Side-chain replacements in a minibinder directed at a Mycolicibacterium MftR protein

The target is an MftR C-terminal domain-containing protein from Mycolicibacterium, and the sequence used here may represent just one of its domains. The binding site is largely helical, with a band of nonpolar side chains bordered by charged residues and by a loop near the N terminus.

Target sequence: MEPVLALSVQRFLKLASEWPAELSLAEHMAVYTAAHPLTDQELADEISALRIATLSVSEPALRTAYLMVHDEMERGFIPVLAARLRLPEDDLTVRLSAAAVTAAFRVVDEDVGRRAILEKEKVTQQEALALVDRAIRDATNGRLGGPVPS

Starting binder sequence: SFARFILEALLERFGREKIPLFRAQIEEKKRRIEEIKRTSGGSPAGKKEIAYLEDVVENFKELLEAAKRYA

Structure prediction before any mutation:
């Protein structure tokens, strides 16, 4: 019996599991975001999330919990990526890909947080997703960056 | 965004458990601010550290309020 994932993790993984073969994950998320514009509250929640990501870099009280949630997300990615790559869930490539995707999102969120919150730069969601897309492509040799080879 | 899903999951998993910790962090930072004001609050370095700590206090206050919203 598998542990129950956090509801928010389940929602993200459901979105990720609907990932079209012809798109990268970042492209899929960009299409999803364009089709589902954020309410004012959702935008405020996005800003709060970046502030918390930034805080977690320098505040140990928060860092452990922050990383544990990323680990939960990474474990949840395993079945999604195994299905997409047509490999077993325990395959090293699947595990490395899950780690790479999760780390790409985390590191980009931390960099965007520093730039937007601490340095007051304007960083769009489109720019953030482009950074994630590049990070995933670099880390996986393009394996997750576009169409899945058949 | 991914960040929002992560924050929500953090609050879902740890928010209620961490409420006492968030409160303690706010109080610790406030005490540190007062100490700096007493010892070096007129210096440029002291003013910079106070500004940083005030921002951290506001971030923990927002996090505390968000944690209260989770059942």
């Amino acid at each position: 019996m598998e542990p129950v994932l956090a509801l928010s993790v389940q929602r993200f993984l459901k979105l990720a599991s609907e990932w079209p073969a012809e798109l990268s994950l970042a492209e899929h998320m960009a299409v999803y975001t364009a089709a589902h514009p954020l309410t004012d509250q959702e935008l405020a929640d996005e800003i709060s999330a970046l502030r918390i990501a930034t805080l977690s870099v320098s505040e140990p009280a928060l860092r452990t919990a922050y990383l544990m949630v990323h680990d939960e997300m990474e474990r949840g990615f395993i079945p999604v990526l195994a299905a997409r790559l047509r490999l077993p869930e325990d395959d090293l490539t699947v595990r490395l890909s899950a780690a790479a995707v999760t780390a790409a999102f985390r590191v980009v969120d931390e960099d965007v947080g520093r730039r937007a919150i601490l340095e007051k730069e304007k960083v769009t969601q489109q720019e953030a997703l482009a950074l994630v897309d590049r990070a995933i492509r670099d880390a996986t040799n393009g394996r997750l960056g576009g169409p899945v080879p058949s | 965004s991914f960040a929002r899903f992560i924050l929500e999951a953090l609050l879902e998993r740890f928010g209620r458990e961490k409420i006492p910790l968030f409160r303690a962090q706010i109080e610790e930072k406030k005490r540190r601010i007062e100490e700096i004001k007493r010892t070096s609050g007129g210096s440029p370095a002291g003013k910079k550290e106070i500004a940083y700590l005030e921002d951290v206090v506001e971030n923990f206050k927002e996090l505390l309020e968000a944690a209260k919203r989770y059942a």

The binder has 71 residues and meets the target through two helices. In the starting model, the first lays Phe2, Ile6, Leu7, Leu10 and Phe14 along the nonpolar band, while the second approaches target Arg51, Ile52 and Leu55. All structures and outcomes described here are computed from predictions of the interface, and none is measured. Each candidate is built from and compared with the parent sequence, meaning the highest-ranking design up to that point.

(1) F5N+E12K+L63Y ranks far lower than the parent sequence and is discarded. In the parent, binder Phe5 lies against target Arg11 and Phe12, binder Glu12 hydrogen bonds to the backbone of target Leu7 and Ser8, and binder Leu63 touches target Ile52 and Leu62. The candidate removes an aromatic ring, reverses a charge and enlarges a nonpolar contact residue all at once. It cannot be placed reliably on the target, so its contacts are unknown and no single replacement can be blamed.

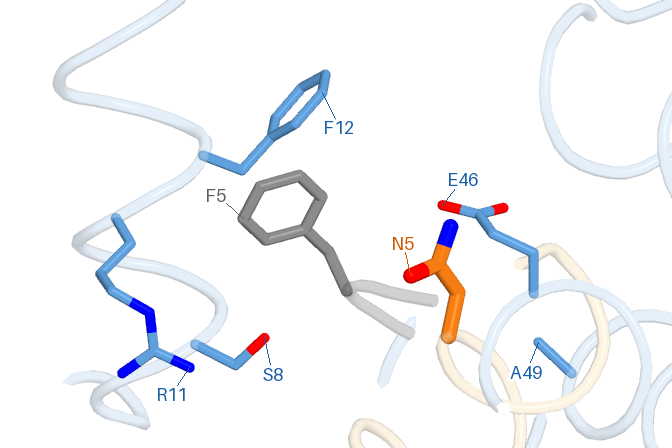
F5N, overlaid on the parent's pose near target Ser8, Arg11 and Phe12, with the old side chain in gray, the new one in orange and target residues in blue. In every panel, a dashed line is a polar contact in that particular model; the text goes by what most predictions agree on, which may be fewer bonds.

(2) A9E is predicted to destabilize the complex and is not retained. Binder Ala9, in the first helix, rests against target Val69. Glutamate keeps that contact, reaches target Val9 and hydrogen bonds to the backbone of target Ser8 and Val9, but it also brings a negative charge close to target Glu72. Backbone hydrogen bonds from binder Ala3 to target Asp109 and from binder Phe5 to target Ser8 disappear. Repulsion and the cost of placing a carboxylate among valines probably outweigh the gains.

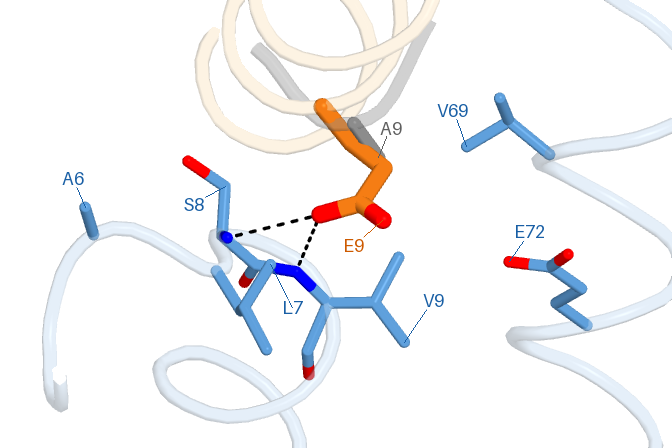
A9E with target Ser8, Val9, Val69 and Glu72.

(3) With L63I the modelled interaction gets weaker, and leucine stays. Both isomers, on the binder's second helix, touch target Ile52 and Leu62, and the only loss is a hydrogen bond elsewhere, between binder Glu8 and target Ser8. The contacts offer little explanation. Isoleucine branches closer to the backbone and is less favorable in helices, so it may fit this position less well.

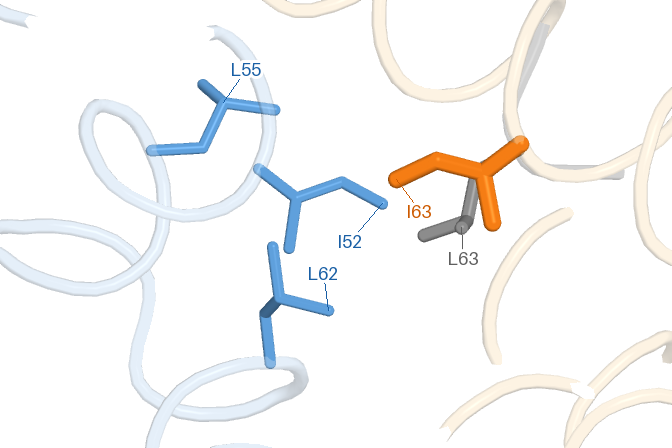
L63I beside target Ile52, Leu55 and Leu62.

(4) F5E+E8L+Q25K is predicted to stabilize the complex and becomes the parent sequence. All three replacements lie in the first helix. Binder Glu5 forms a salt bridge with target Arg11 while preserving the contact with target Phe12 and the backbone hydrogen bond to target Ser8. Binder Glu8 previously paired with the same arginine but sat close to the like charge of target Asp45; Leu8 only grazes this region. Binder Gln25 touched target Ala61, whereas Lys25 forms a salt bridge with target Glu59. Better placement of charge is a plausible explanation, although the individual contributions cannot be separated.

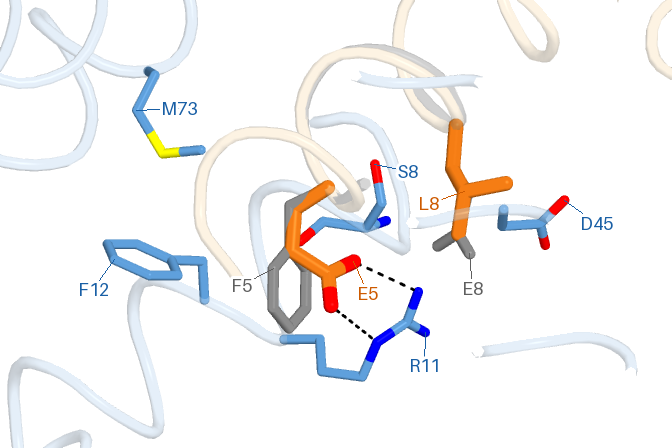
F5E+E8L with target Ser8, Arg11, Phe12 and Asp45.

(5) K18M ranks higher and is carried forward. Binder Lys18, in the first helix, donates a hydrogen bond to the backbone of target Ala61. Methionine gives up this bond and only brushes target Leu62 and Ala65, but the nearby binder Leu21 gains contact with target Ala61 and Leu62. An uncharged side chain may suit this nonpolar patch because it is less costly to withdraw from water, allowing the neighboring surfaces to close together.

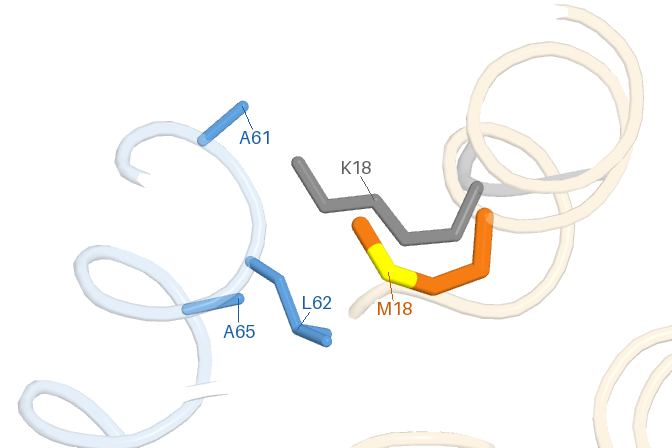
K18M next to target Ala61, Leu62 and Ala65.

(6) R13I is predicted to be neutral, and the parent sequence is kept. Binder Arg13 reaches from the first helix to form a salt bridge with target Glu72 and a hydrogen bond to the backbone of target Val4. Isoleucine retains only the contact with target Ala6. Elsewhere, binder Tyr70 gains a hydrogen bond to target Asp45, while binder Ala9 and Leu10 lose touch with target Val69. Either these shifts compensate or the arginine's polar contacts contribute little net benefit.

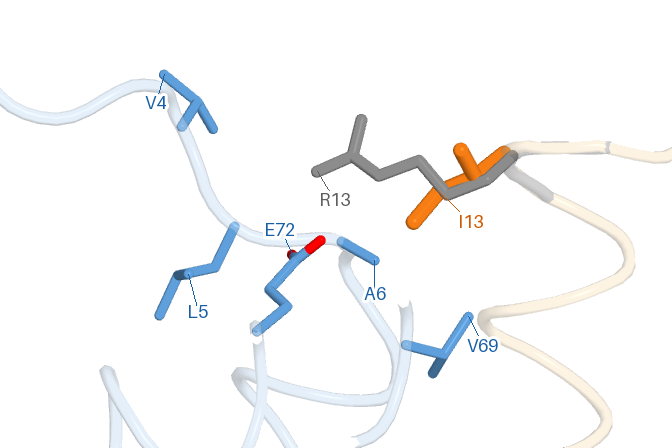
R13I with target Val4, Ala6 and Glu72.

(7) R4F leaves the ranking essentially unchanged and is not adopted. Binder Arg4, at the start of the first helix, forms salt bridges with target Glu42 and Glu46. Phenylalanine loses these and touches only target Asp45, to which binder Tyr70 again gains a hydrogen bond. Although arginine complements this acidic patch, its salt bridges appear dispensable, perhaps because water competes effectively for charges at an interface rim.

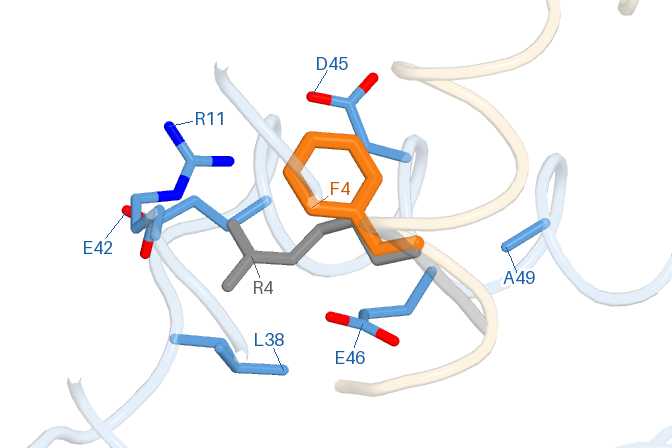
R4F facing target Glu42, Asp45 and Glu46.

(8) S1R is predicted to be deleterious, so serine remains. Binder Ser1, just ahead of the first helix, hydrogen bonds to target Glu46 through both its backbone and its side chain. Arginine keeps the backbone bond but extends toward target Tyr32, Leu38 and the backbone of His36. Binder Arg4 meanwhile trades its salt bridge with target Glu46 for one with Asp45 and comes close to the positive charge of target Arg11. A compact hydroxyl group seems to serve the local polar network better than a long cation.

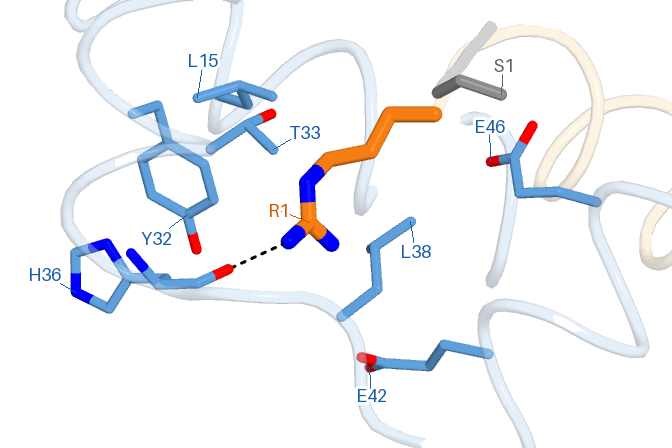
S1R with target Tyr32, His36, Leu38 and Glu46.

(9) For L11F the modelled interaction gets stronger, and this candidate becomes the parent sequence. Neither leucine nor phenylalanine at this first-helix position makes a persistent contact with the target. Elsewhere, binder Met18 settles against target Leu62 and binder Tyr70 hydrogen bonds to target Asp45, while binder Phe2 loses target Phe77 and binder Leu10 loses target Tyr66 and Val69. The effect is presumably indirect, possibly through the way the binder's helices fit together, but the contacts do not establish this.

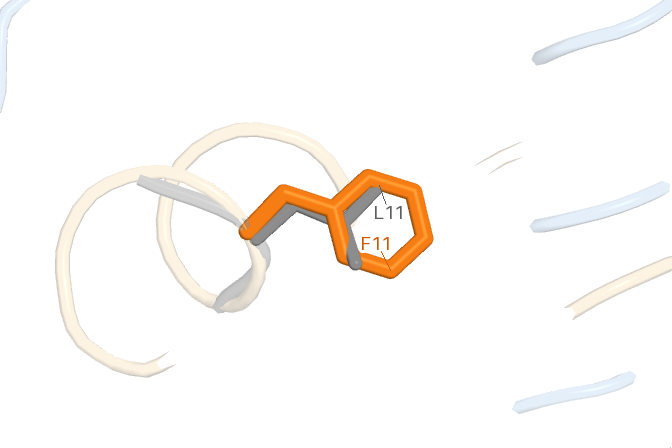
L11F, with no target residue near enough to be drawn.

(10) F22R is predicted to destabilize the complex severely and is rejected. Binder Phe22, in the first helix, rests on target Ile52. In the candidate the binder sits differently on the target, and Arg22 pairs with target Glu2. Binder Ser1 no longer bonds to target Glu46, and binder Phe2 separates from target Phe12. A charged group is probably poorly tolerated against this nonpolar surface, and the new salt bridge does not make up for the displaced interface.

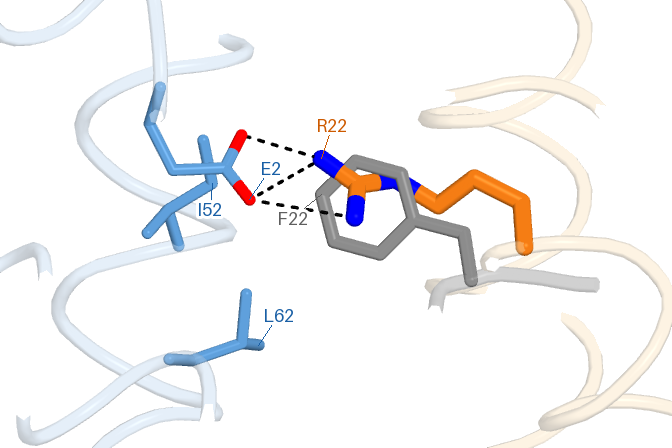
F22R with target Glu2, Ile52 and Leu62.

(11) M18Y ranks level with the parent sequence, which retains methionine. Binder Met18 touches target Leu62, and tyrosine reaches target Ile52 as well. Binder Leu10 regains target Tyr66 and Val69, but binder Arg13 and Phe14 lose that valine. Taken with K18M, this suggests that the position accepts large uncharged side chains of different shapes, with no further reward for the ring.

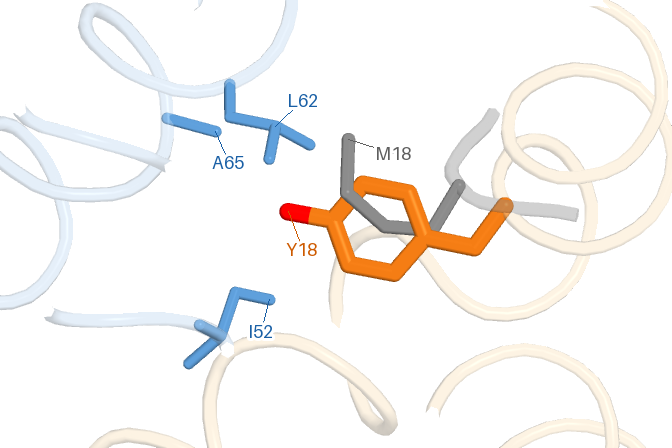
M18Y near target Ile52, Leu62 and Ala65.

(12) A9L+E12F+L63R ranks much lower and is dropped. In the parent, binder Ala9 sits against target Val69, binder Glu12 meets target Ala6 and Leu7, and binder Leu63 lies against target Ser48, Arg51 and Ile52. The prediction yields no dependable binding arrangement for the candidate. Crowding at position 9 and a positive charge beside target Arg51 are both conceivable causes, but none of these replacements is tested alone.

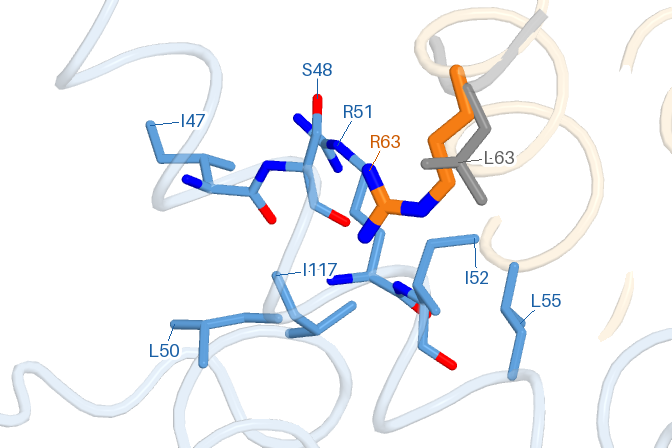
L63R, overlaid on the parent's pose, with target Ser48, Arg51, Ile52 and Leu55.

(13) With F2L+N59R+Y70F the modelled interaction gets much weaker, and the parent sequence stands. Binder Phe2 occupies a pocket formed by target Phe12, His70, Met73 and Phe105; the smaller leucine no longer reaches the histidine. On the second helix, binder Asn59 hydrogen bonds to target Arg51, whereas Arg59 lies alongside that like-charged residue and bonds to target Thr54 instead. Removing the hydroxyl of binder Tyr70 ends its interaction with target Asp45. Any of these losses could contribute.

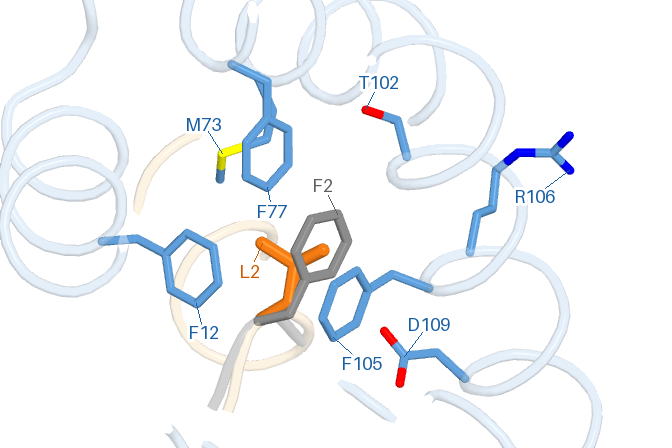
F2L among target Phe12, Met73, Phe77 and Phe105.

(14) S1N+F2A+L63V is predicted to be strongly deleterious and is not kept. The candidate alters the binder serine that bonds to target Glu46, removes the ring from the pocket at target Phe12 and Phe105, and shortens the side chain against target Ile52. Its position on the target is too uncertain for contacts to be assigned. Lost nonpolar surface is a likely factor, in keeping with candidate 13, although position 2 is never varied alone.

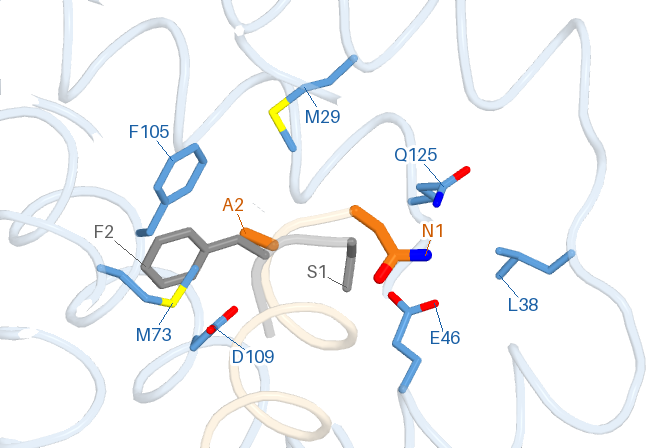
F2A+S1N with target Leu38, Glu46, Met73 and Phe105.

(15) A3M has no appreciable effect on the predicted stability of the complex, and alanine is retained. Binder Ala3, early in the first helix, makes only glancing contact with target Ala49 and Asp109. Methionine lies against both and reaches target Leu50, but the backbone hydrogen bond from binder Ser1 to target Glu46 is lost. There seems to be room for a longer side chain, with the gain and loss perhaps cancelling.

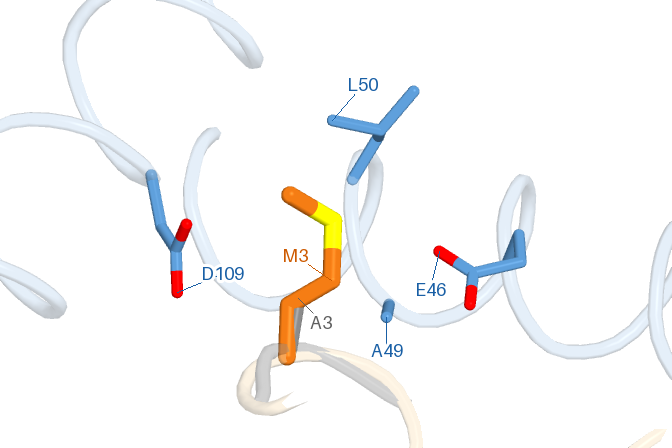
A3M with target Ala49, Leu50 and Asp109.

(16) E12L is predicted to be neutral and is not carried forward. Binder Glu12 touches target Ala6 and Leu7 in the N-terminal region and hydrogen bonds to the backbone of the latter. Leucine makes no lasting contact with the target. These peripheral interactions therefore appear to add little.

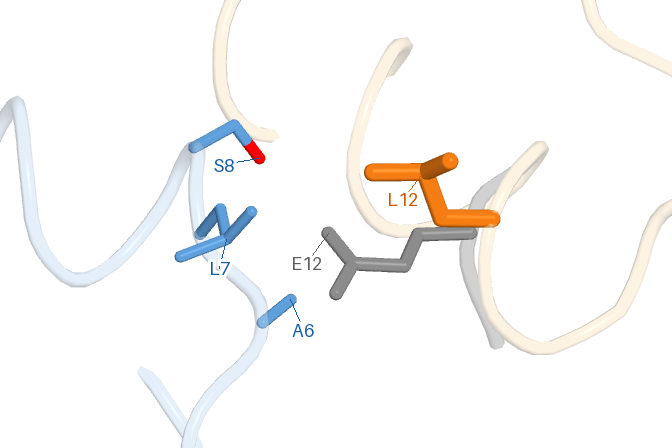
E12L beside target Ala6, Leu7 and Ser8.

(17) F60L ranks lower than the parent sequence, so phenylalanine stays. From the second helix, binder Phe60 spans target Leu55 and Glu59, whereas leucine reaches only Leu55. Because both side chains are nonpolar, the difference probably reflects the reach and breadth of the aromatic ring.

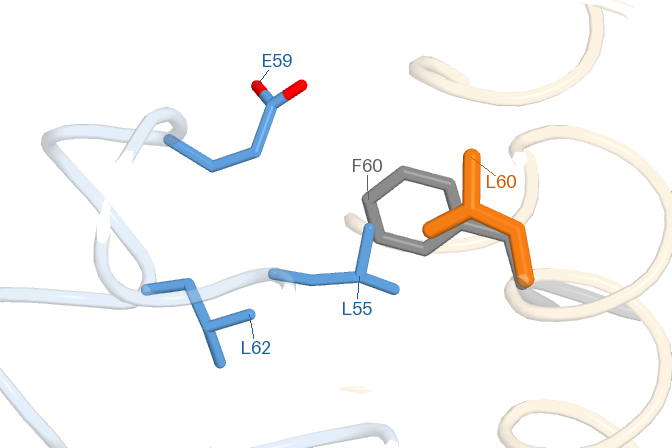
F60L with target Leu55, Glu59 and Leu62.

(18) With E12Q the modelled interaction is about as strong as before, and the parent sequence is unchanged. Binder Gln12 preserves the contact with target Ala6 and the hydrogen bond to the backbone of target Leu7, although it no longer nestles against that leucine. As with E12L, a negative charge seems unnecessary here.

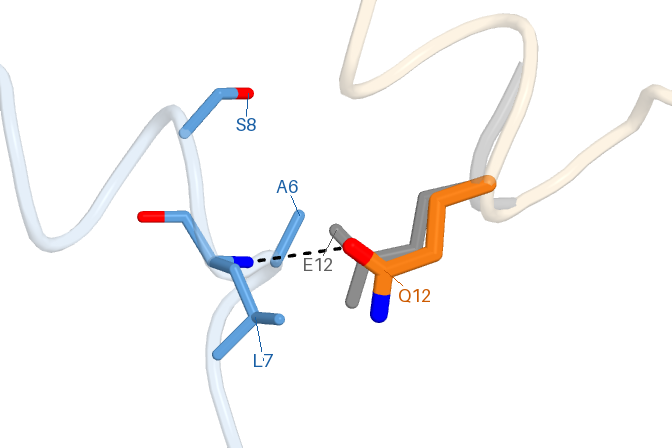
E12Q near target Ala6, Leu7 and Ser8.

The best design overall is candidate 9, which carries F5E+E8L+L11F+K18M+Q25K. It ranks far higher than the starting sequence, and its interface is predicted with confidence.

Final binder sequence: SFAREILLALFERFGREMIPLFRAKIEEKKRRIEEIKRTSGGSPAGKKEIAYLEDVVENFKELLEAAKRYA

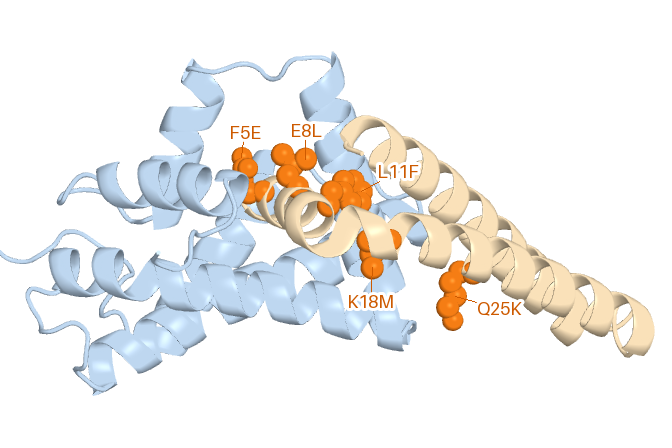
The final complex, with the target in pale blue, the binder in pale orange and the side chains that differ from the start as orange spheres.

The predictions favor a binder that covers this target's nonpolar band with well-fitted hydrophobic side chains. Single replacements support phenylalanine over arginine at binder position 22 and leucine over isoleucine at 63, both against target Ile52, along with an aromatic ring at 60 over target Leu55 and Glu59. Position 18 suits a large uncharged residue beside target Leu62. Binder Phe2 in the pocket at target Phe12 and Phe105 also appears important, although the evidence comes only from combined replacements. Binder Ile6, Leu7, Leu10 and Phe14 complete the modelled core but are not varied, and Phe11 is favored without directly contacting the target.

Around this core, the models favor a small hydrogen-bonding residue at binder position 1 for target Glu46. They also favor, as a set, glutamate at 5 for target Arg11, an uncharged residue at 8 near target Asp45 and lysine at 25 for target Glu59. Binder positions 3, 4, 12 and 13 tolerate the single replacements tried, so a visible salt bridge or hydrogen bond is not always a predicted advantage. The predictions disfavor an acid at binder position 9 near target Glu72, a long cation at position 1, charge against the nonpolar surface at target Ile52 and Leu62, and trimming of the aromatic side chains that cover the band.